Interface mutations in a minibinder against a DeoR family transcriptional regulator

The target was a DeoR family transcriptional regulator, or possibly one domain of it.

Target sequence: MLTEERRQKILDLLEQQKIVKSQDLVNLLNASESTIRRDLQELENGGFLERVHGGAKKEQLLNFEQNMSEKSLKNVHEKQQIAKLAAETINDEDVIYLDAGSTTLEMIPFLQGKQITVVTNSVQHAANLVDLELATIILGGTIKLSTNAVLGSNAIEQLKHFHFNKAFMGMNGAHIEQGFTTPDPEEAAVKRLAMKNSEETFVLIDHTKFNQLSFTSVAPLEAATIITERCPLEFINEFREKTTIKEAIQ

Starting minibinder sequence: VDLAGFDAYLRFYNRRALREFPGISNRDLFRYLQFMVFAYFFLFDVSPEDQAILRRRLVGFHFRYRASR

Here is the predicted structure of the unmutated complex.
């Protein structure tokens, strides 16, 4: 029996019985006591189980949530919901622009297997797209170290010659009167041009970005469809008068 | 069940966790991945039968990752 197969059988038994004894594993798996002891140690080192006297028990998931910020994990899941809904708009043969940002980053695992070309200004996004073997073009230019975003005149010059079926944009605010905004004028310039050169633009924002204003205007609300997990009820009617809102949570 | 898509999802979040939490223990990394797999089940409305398959696949993934370190 292969080591991985034997270790998987130990975990299958733990799922059923919650606790297993070393002696039972020796007999059931037809392996030496030293082999079983080594298996249990490696599984504990990996975090799969907790060793106890004479055996092992199933590791508790709830202790993990206490060790990590519950808000941080909830924020990732909200971005996943937005990102999955955005990825569902993409058709095979699309050429898309994928903007730098934490919410657009969450789209990448949902692009697996799509027959698309992705253009991005993000070093982090490009690395992940290449890992999925997606056709990727990265803009060249100066890298802003805090965001890994490629900005500046060289990025703008390249982007001028590109045309996209769809653009997926991050924003720091969607304001009812001032439209989509972001704090950095150099980021705003790249965003503005990518949106201009796209047949269809999607802005991916969570609920906290509604009616928020940042230093630099990017585009009017009419320029893009908003994808969010949920638009606050106090804003939804005004925003829907200006553009389409797709909510992941229904 | 989409095994290739699930594997891509695991690789993405494994690398994400290492970037966001430098020095993360193997135990906490596995728990982070378990949380992301639970989120995956919700996102894709995964059947109980397929959930069992994918939980085993997470175990295999994490074991192979540790073996490659």
């Amino acid at each position: 029996m292969l080591t991985e197969e034997r270790r998987q059988k130990i975990l299958d038994l733990l799922e059923q019985q919650k606790i297993v004894k070393s002696q039972d594993l020796v007999n059931l798996l037809n392996a030496s006591e030293s082999t079983i002891r080594r298996d249990l140690q490696e599984l504990e080192n990996g975090g799969f189980l907790e060793r106890v006297h004479g055996g092992a028990k199933k590791e508790q998931l709830l202790n993990f949530e206490q060790n990590m910020s519950e808000k941080s994990l909830k924020n990732v899941h909200e971005k996943q919901q937005i990102a999955k809904l955005a990825a569902e708009t993409i058709n095979d043969e699309d050429v898309i622009y994928l903007d730098a940002g934490s919410t657009t980053l969450e789209m990448i695992p949902f692009l697996q297997g799509k027959q698309i070309t992705v253009v991005t200004n993000s070093v982090q996004h490009a690395a992940n797209l290449v890992d999925l073997e997606l056709a990727t073009i990265i803009l060249g230019g100066t890298i802003k170290l805090s965001t890994n975003a490629v900005l500046g005149s060289n990025a703008i010059e390249q982007l001028k010659h590109f045309h996209f079926n769809k653009a997926f944009m991050g924003m720091n605010g969607a304001h009812i009167e001032q439209g989509f905004t972001t704090p950095d004028p150099e980021e705003a310039a790249v965003k503005r041009l990518a949106m201009k050169n796209s047949e269809e633009t999607f802005v991916l924002i969570d609920h906290t970005k509604f009616n928020q204003l940042s230093f630099t205007s990017v585009a009017p609300l009419e320029a893009a469809t908003i994808i969010t997990e949920r638009c606050p009820l106090e804003f939804i009617n005004e925003f829907r008068e200006k553009t389409t809102i797709k909510e992941a949570i229904q | 069940v989409d095994l290739a898509g699930f594997d891509a999802y695991l690789r993405f979040y494994n690398r994400r966790a290492l970037r966001e939490f430098p020095g993360i223990s193997n135990r906490d990394l596995f728990r982070y991945l378990q949380f992301m797999v639970f989120a995956y089940f919700f996102l894709f409305d995964v059947s109980p039968e397929d959930q069992a398959i994918l939980r085993r696949r997470l175990v295999g993934f994490h074991f192979r990752y540790r073996a490659s370190r």

All structures and binding outcomes described here were predicted computationally, and none was measured.

1. The first candidate carried F42Y+F44L in helix 2. In the starting design, which served as the initial reference, binder Phe42 lay against target His77, and binder Phe44 against target Lys84 and Phe110. Following these mutations, the binder was predicted to bind about as tightly as the reference, and they were not kept. Tyr42 preserved the histidine contact, whereas Leu44 reached only Lys84, apparently at little cost.

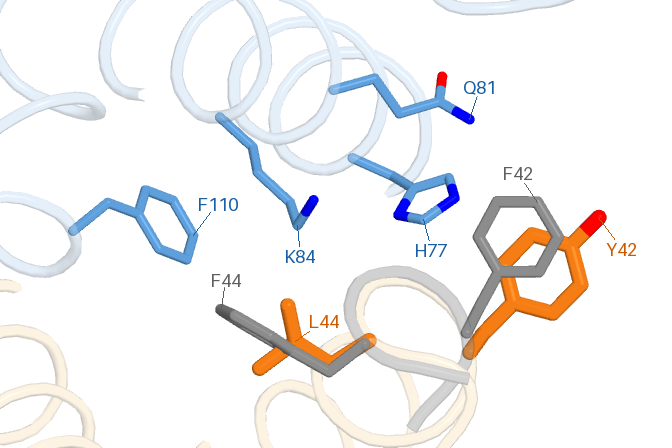
F42Y+F44L near target His77, Gln81, Lys84 and Phe110, with old side chains in gray, new ones in orange and target residues in blue. Throughout, dashed lines are the polar contacts of just the one model drawn; the discussion ignores those that don't recur across predictions.

2. F30Y+F35E changed binder Phe30, which rested on target Gly47 and Phe48, and binder Phe35, which touched target Leu73. The modelled complex was about as stable as before, and the reference stood. Tyr30 made the same contacts, probably because it retained the ring. Glu35 lost the leucine contact and sat near the like charge of target Glu65, with no evident net penalty.

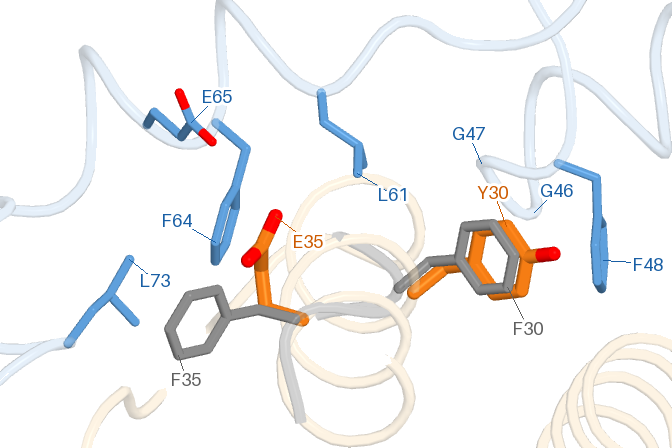
F30Y+F35E with target Gly47, Phe48, Glu65 and Leu73.

3. F30I+L43K replaced binder Phe30, on target Gly47 and Phe48, and binder Leu43, which nestled among target His77, Gln80, Gln81, Lys84 and Phe110 and made a backbone hydrogen bond to Lys84. Set against the reference, this candidate was far inferior in predicted binding and was dropped. No reliable bound arrangement emerged. Placing a charged lysine beside target Lys84 may have been costly, although loss of the ring at position 30 could also have mattered.

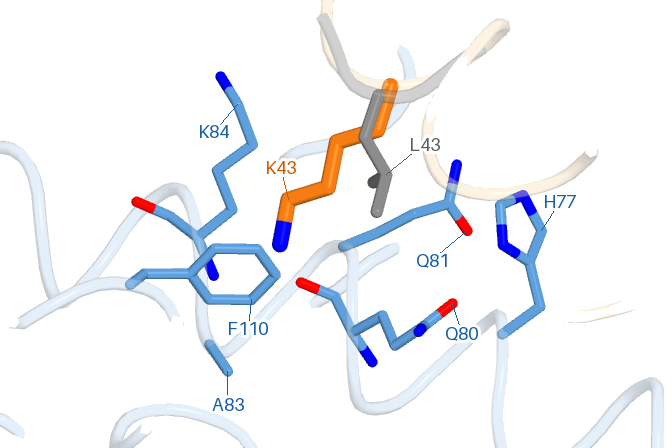
L43K superimposed on the earlier design's pose, among target His77, Gln80, Gln81, Lys84 and Phe110.

4. A39Y enlarged binder Ala39, a helix 2 residue that only grazed target His77 and Gln80. With this mutation, the binder was predicted to bind more tightly, and it became the reference. Tyr39 packed against target Leu73, His77 and Gln80 and hydrogen-bonded to the Leu73 backbone, while binder Asp28 and Phe35 gained contact with target Phe64. The ring probably filled space that alanine had left empty, with the hydroxyl anchoring its tip.

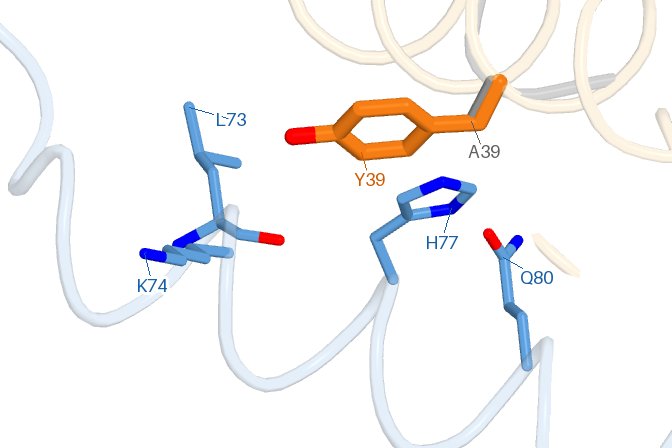
A39Y beside target Leu73, Lys74, His77 and Gln80.

5. R19E+F42D introduced acids at binder Arg19 in helix 1, which touched target Gln124, and binder Phe42, which touched target His77. The complex was computed to be more stable, and both mutations were carried forward. Glu19 hydrogen-bonded to Gln124, and Asp42 to His77 while still packing against it. Carboxylates plausibly suited these hydrogen-bond donors, but the gain could not be assigned to either mutation alone.

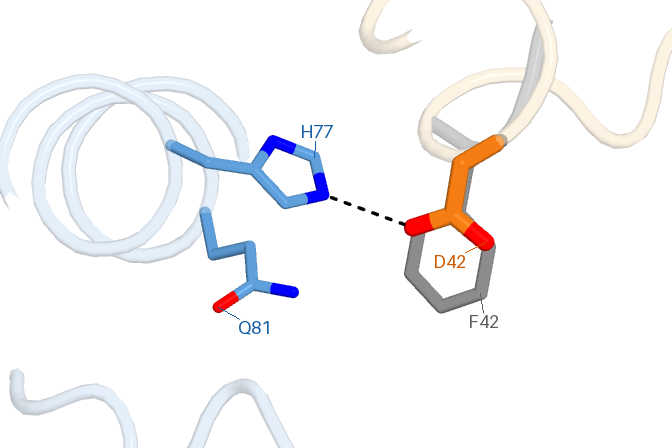
F42D beside target His77 and Gln81.

6. R31Q+V59R altered binder Arg31, which formed a salt bridge with target Glu59 and lay on Phe64, and binder Val59 in helix 3, which met target Leu11 and Phe48. Predicted binding was indistinguishable from that of the reference, which was retained. Gln31 lost the bridge but touched target Leu61 and Phe64. Arg59 kept the valine's partners and added a hydrogen bond to target Gln8 and a salt bridge to Asp12. Gains and losses, including several elsewhere, may have balanced.

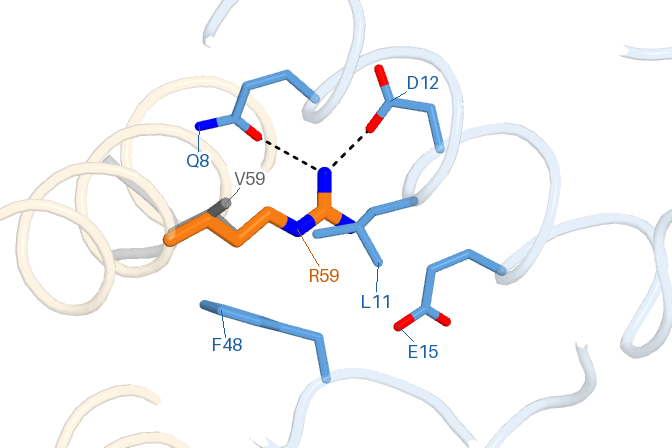
V59R with target Gln8, Leu11, Asp12 and Phe48.

7. F12M+F35Y changed binder Phe12, seated against target Leu105, Ile108, Pro109 and Asn128, and binder Phe35, now against target Phe64, Glu65 and Leu73. The resulting binder was predicted to bind far less tightly and was discarded. Met12 exchanged Leu105 for target Leu132, and Tyr35 hydrogen-bonded to the backbone of target Leu61. Binder Ala8, Tyr9 and Tyr13 all lost contacts, suggesting that helix 1 had shifted, although either mutation could have been responsible.

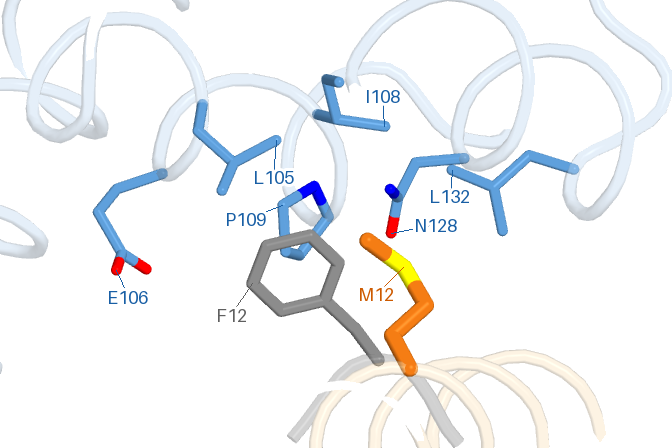
F12M among target Leu105, Ile108, Pro109, Asn128 and Leu132.

8. R31Q alone removed the binder arginine that paired with target Glu59 and leaned on Phe64. The modelled complex remained about as stable, so the reference was unchanged. Gln31 held on to Phe64, and binder Arg15 picked up target Ala127. The salt bridge appeared dispensable, as ion pairs often are when water competes for the charges.

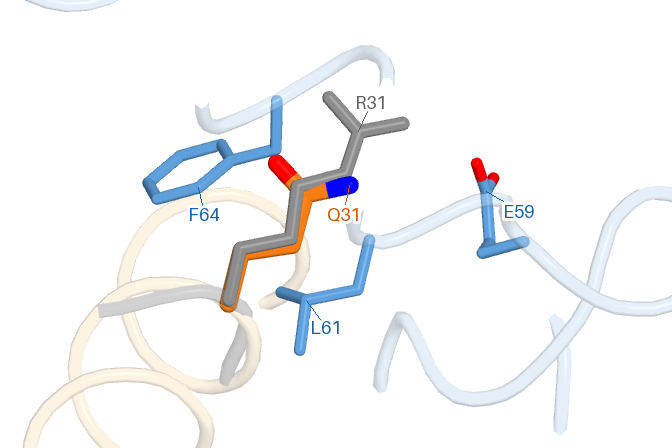
R31Q near target Glu59, Leu61 and Phe64.

9. F38E replaced binder Phe38, a helix 2 residue with no persistent target contact. Compared with the reference, the candidate showed similar predicted binding and was not adopted. Glu38 likewise found no lasting partner, which probably explained why so different a side chain was tolerated.

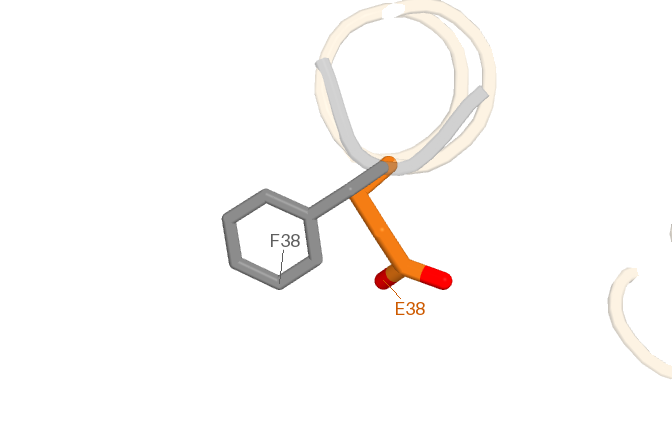
F38E, with no target residue close enough to be drawn.

10. F35V+R66L changed binder Phe35, on target Phe64, Glu65 and Leu73, and binder Arg66 in helix 3, which formed a salt bridge with target Glu42 and touched Gly46. Tighter binding was predicted, and this candidate became the reference. Val35 fitted against target Leu61, Phe64 and Leu73, and Leu66 against target Gly46 and Phe48. Among other gains, binder Asn26 hydrogen-bonded to the backbone of target Asn45. Aliphatic side chains may have better matched both largely nonpolar patches, though their effects were not separated.

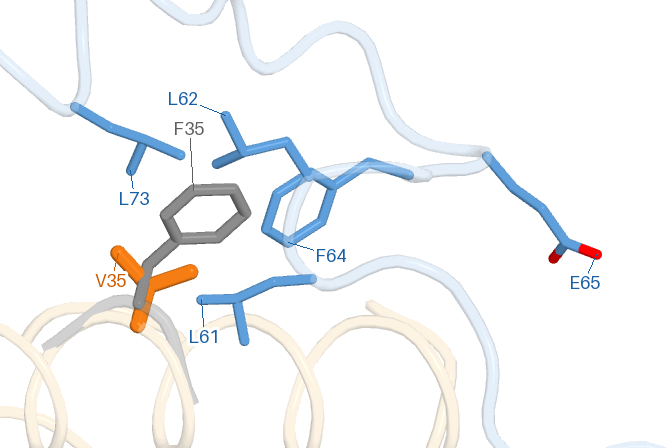
F35V among target Leu61, Phe64, Glu65 and Leu73.

11. N26L+L66M replaced binder Asn26, which bonded to the target Asn45 backbone and touched Gly46, and binder Leu66, on target Gly46 and Phe48. Computed stability was essentially unchanged, and neither mutation was kept. Leu26 lost the hydrogen bond and only brushed the target, while Met66 reproduced the leucine's contacts. Position 66 seemed to accept either hydrophobic side chain.

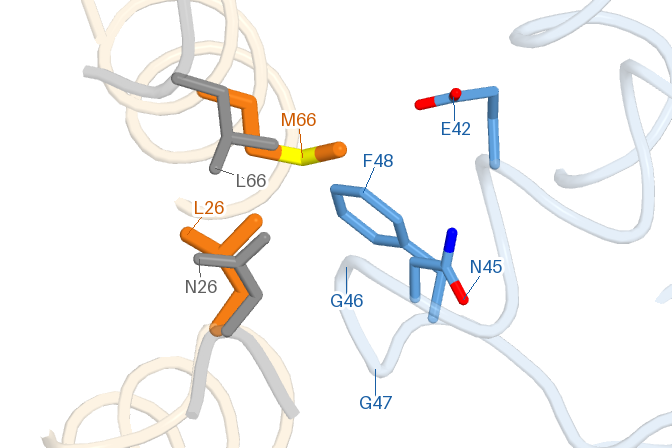
N26L+L66M near target Asn45, Gly46 and Phe48.

12. A8Y+V35S altered binder Ala8, next to target Gln112 and Leu132, and binder Val35, on target Leu61, Phe64 and Leu73. Against the reference, predicted binding was inferior, and the candidate was set aside. Tyr8 reached target Ile108, Pro109, Asp131 and Leu132 and bonded to the Asn128 backbone, but binder Tyr9 lost target Phe110 and binder Phe12 lost target Ile108. Ser35 scarcely reached Leu73. Crowding along helix 1, reduced packing at position 35, or both may have outweighed the additions.

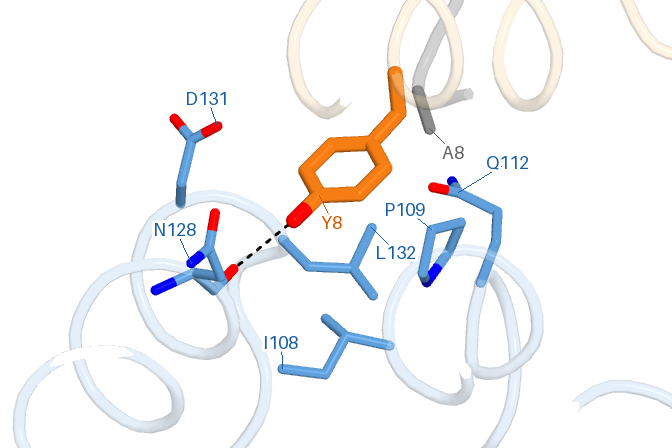
A8Y with target Ile108, Pro109, Gln112, Asn128, Asp131 and Leu132.

13. L43V+R56T shortened binder Leu43, lodged among target His77, Gln80, Gln81, Lys84 and Phe110, and binder Arg56, by then in marginal contact with target Gln8 and Asp12. The binder was predicted to bind much less tightly, and the reference stood. Val43 retained only Lys84 and Phe110, without the backbone hydrogen bond, and Thr56 skimmed Gln8. Binder Arg27 also lost contacts with the target loop. As in candidate 3, loss of the leucine's fit was a likely but unisolated cause.

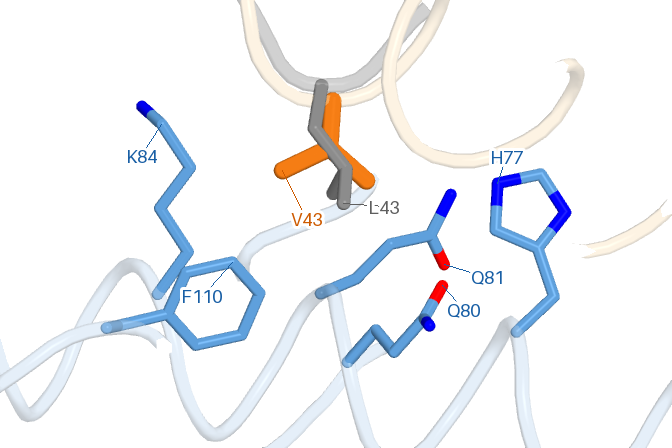
L43V among target His77, Gln80, Gln81, Lys84 and Phe110.

14. G5H+R27Y changed binder Gly5, which hardly met target Gln112, and binder Arg27, which formed a salt bridge with target Glu59, touched Glu65 and bonded to the Asn63 backbone. The modelled complex was less stable, and the pair was rejected. His5 made only glancing contacts. Tyr27 touched target Gly47 and hydrogen-bonded to Glu59, while binder Asp28 lost its hold on target Phe64 and Glu65. This acidic loop may have preferred the positively charged arginine.

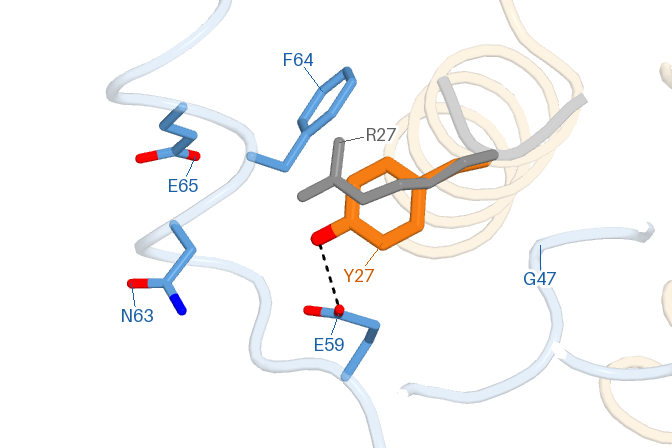
R27Y with target Gly47, Glu59, Asn63, Phe64 and Glu65.

15. A8V+Y39T replaced binder Ala8, beside target Gln112 and Leu132, and binder Tyr39, which spanned target Leu73, His77 and Gln80. Predicted binding was inferior to that of the reference, which remained in place. Val8 kept the alanine's partners. Thr39 touched His77 and hydrogen-bonded to Gln80 but no longer reached Leu73. Given candidate 4, loss of the long aromatic side chain was the likelier cause.

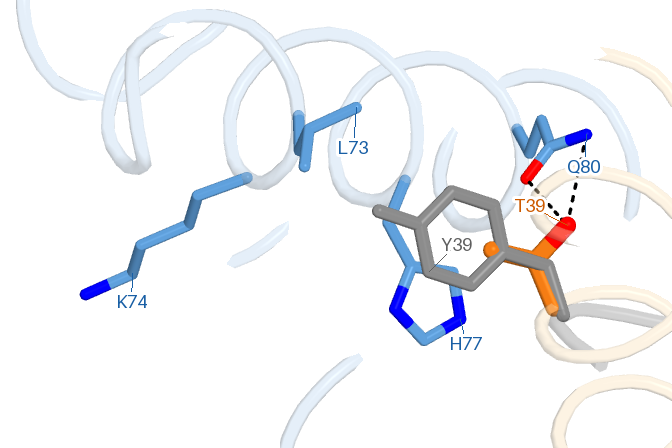
Y39T beside target Leu73, Lys74, His77 and Gln80.

16. E19S+F38W altered binder Glu19, now only just in reach of target Gln124, and binder Phe38, which had come to rest on target Leu61. The binder was expected to bind about as tightly as the reference and was not taken further. Ser19 had no stable contact, and Trp38 stayed on Leu61. Both positions appeared peripheral in this background.

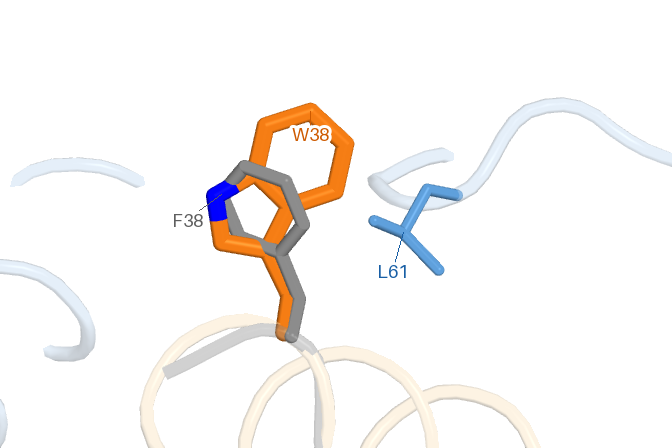
F38W beside target Leu61.

17. D42N+R55K changed binder Asp42, hydrogen-bonded to target His77, and binder Arg55, salt-bridged to target Glu15. The complex was computed to be about as stable as before, and the reference was kept. Asn42 and Lys55 preserved the respective interactions, suggesting that position 42 did not require a charge and that either basic residue served at position 55.

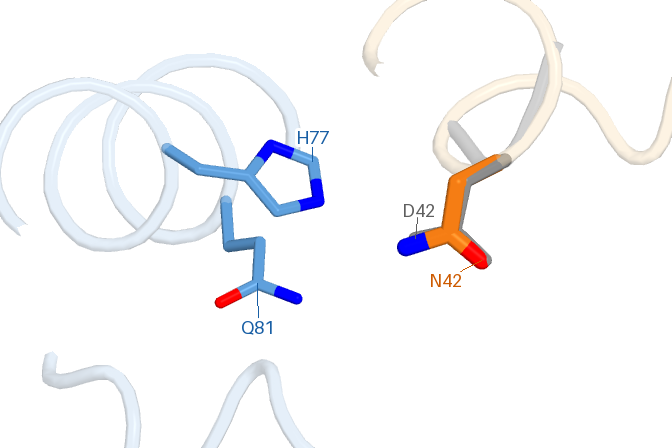
D42N beside target His77 and Gln81.

18. A8N+H62T replaced binder Ala8, against target Gln112 and Leu132, and binder His62 in helix 3, which bonded to the target Gly46 backbone and lay on Phe48. Set against the reference, the candidate was far inferior in predicted binding and was not kept. Asn8 added a hydrogen bond to Gln112, but binder Tyr9 lost target Phe110. Thr62 retained Phe48 without the backbone bond. Either that missing bond or a disturbance of helix 1 could have explained the drop.

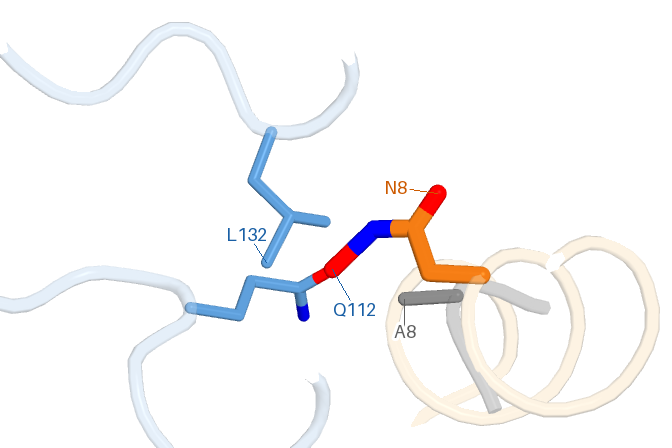
A8N beside target Gln112 and Leu132.

The best design overall was candidate 10, which carried R19E+F35V+A39Y+F42D+R66L. It was predicted to bind far better than the starting design, and its interface was modelled with confidence.

Final sequence: VDLAGFDAYLRFYNRRALEEFPGISNRDLFRYLQVMVFYYFDLFDVSPEDQAILRRRLVGFHFRYLASR

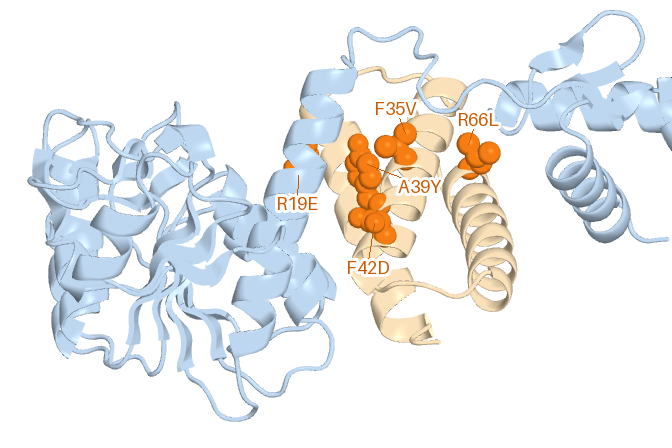
The final complex, with the target in pale blue, the binder in pale orange and side chains differing from the start as orange spheres.

Along the target helix running from Leu73 to Lys84, the predictions favored binder Tyr39, Leu43 and a small hydrogen-bonding residue, aspartate or asparagine, at position 42. Only the tyrosine's benefit was shown by a single mutation, so the other preferences were inferred from pairs. Facing the target loop from Glu59 to Glu65, they favored binder Arg27 and a compact valine at position 35. Around target Gly46 and Phe48, they favored binder His62, an aromatic ring at position 30 and leucine or methionine at position 66. In helix 1, they favored a small Ala8 and an aromatic Phe12, with binder Tyr9 left resting on target Phe110.

Binder positions 31 and 38 tolerated substitution, as did position 19 in the final background. The predictions argued against shortening or charging Leu43, trimming Tyr39, enlarging Ala8, or replacing Phe12, Arg27 or His62. Several candidates gained a hydrogen bond yet lost predicted affinity, so the models favored additions that left the neighboring packing intact.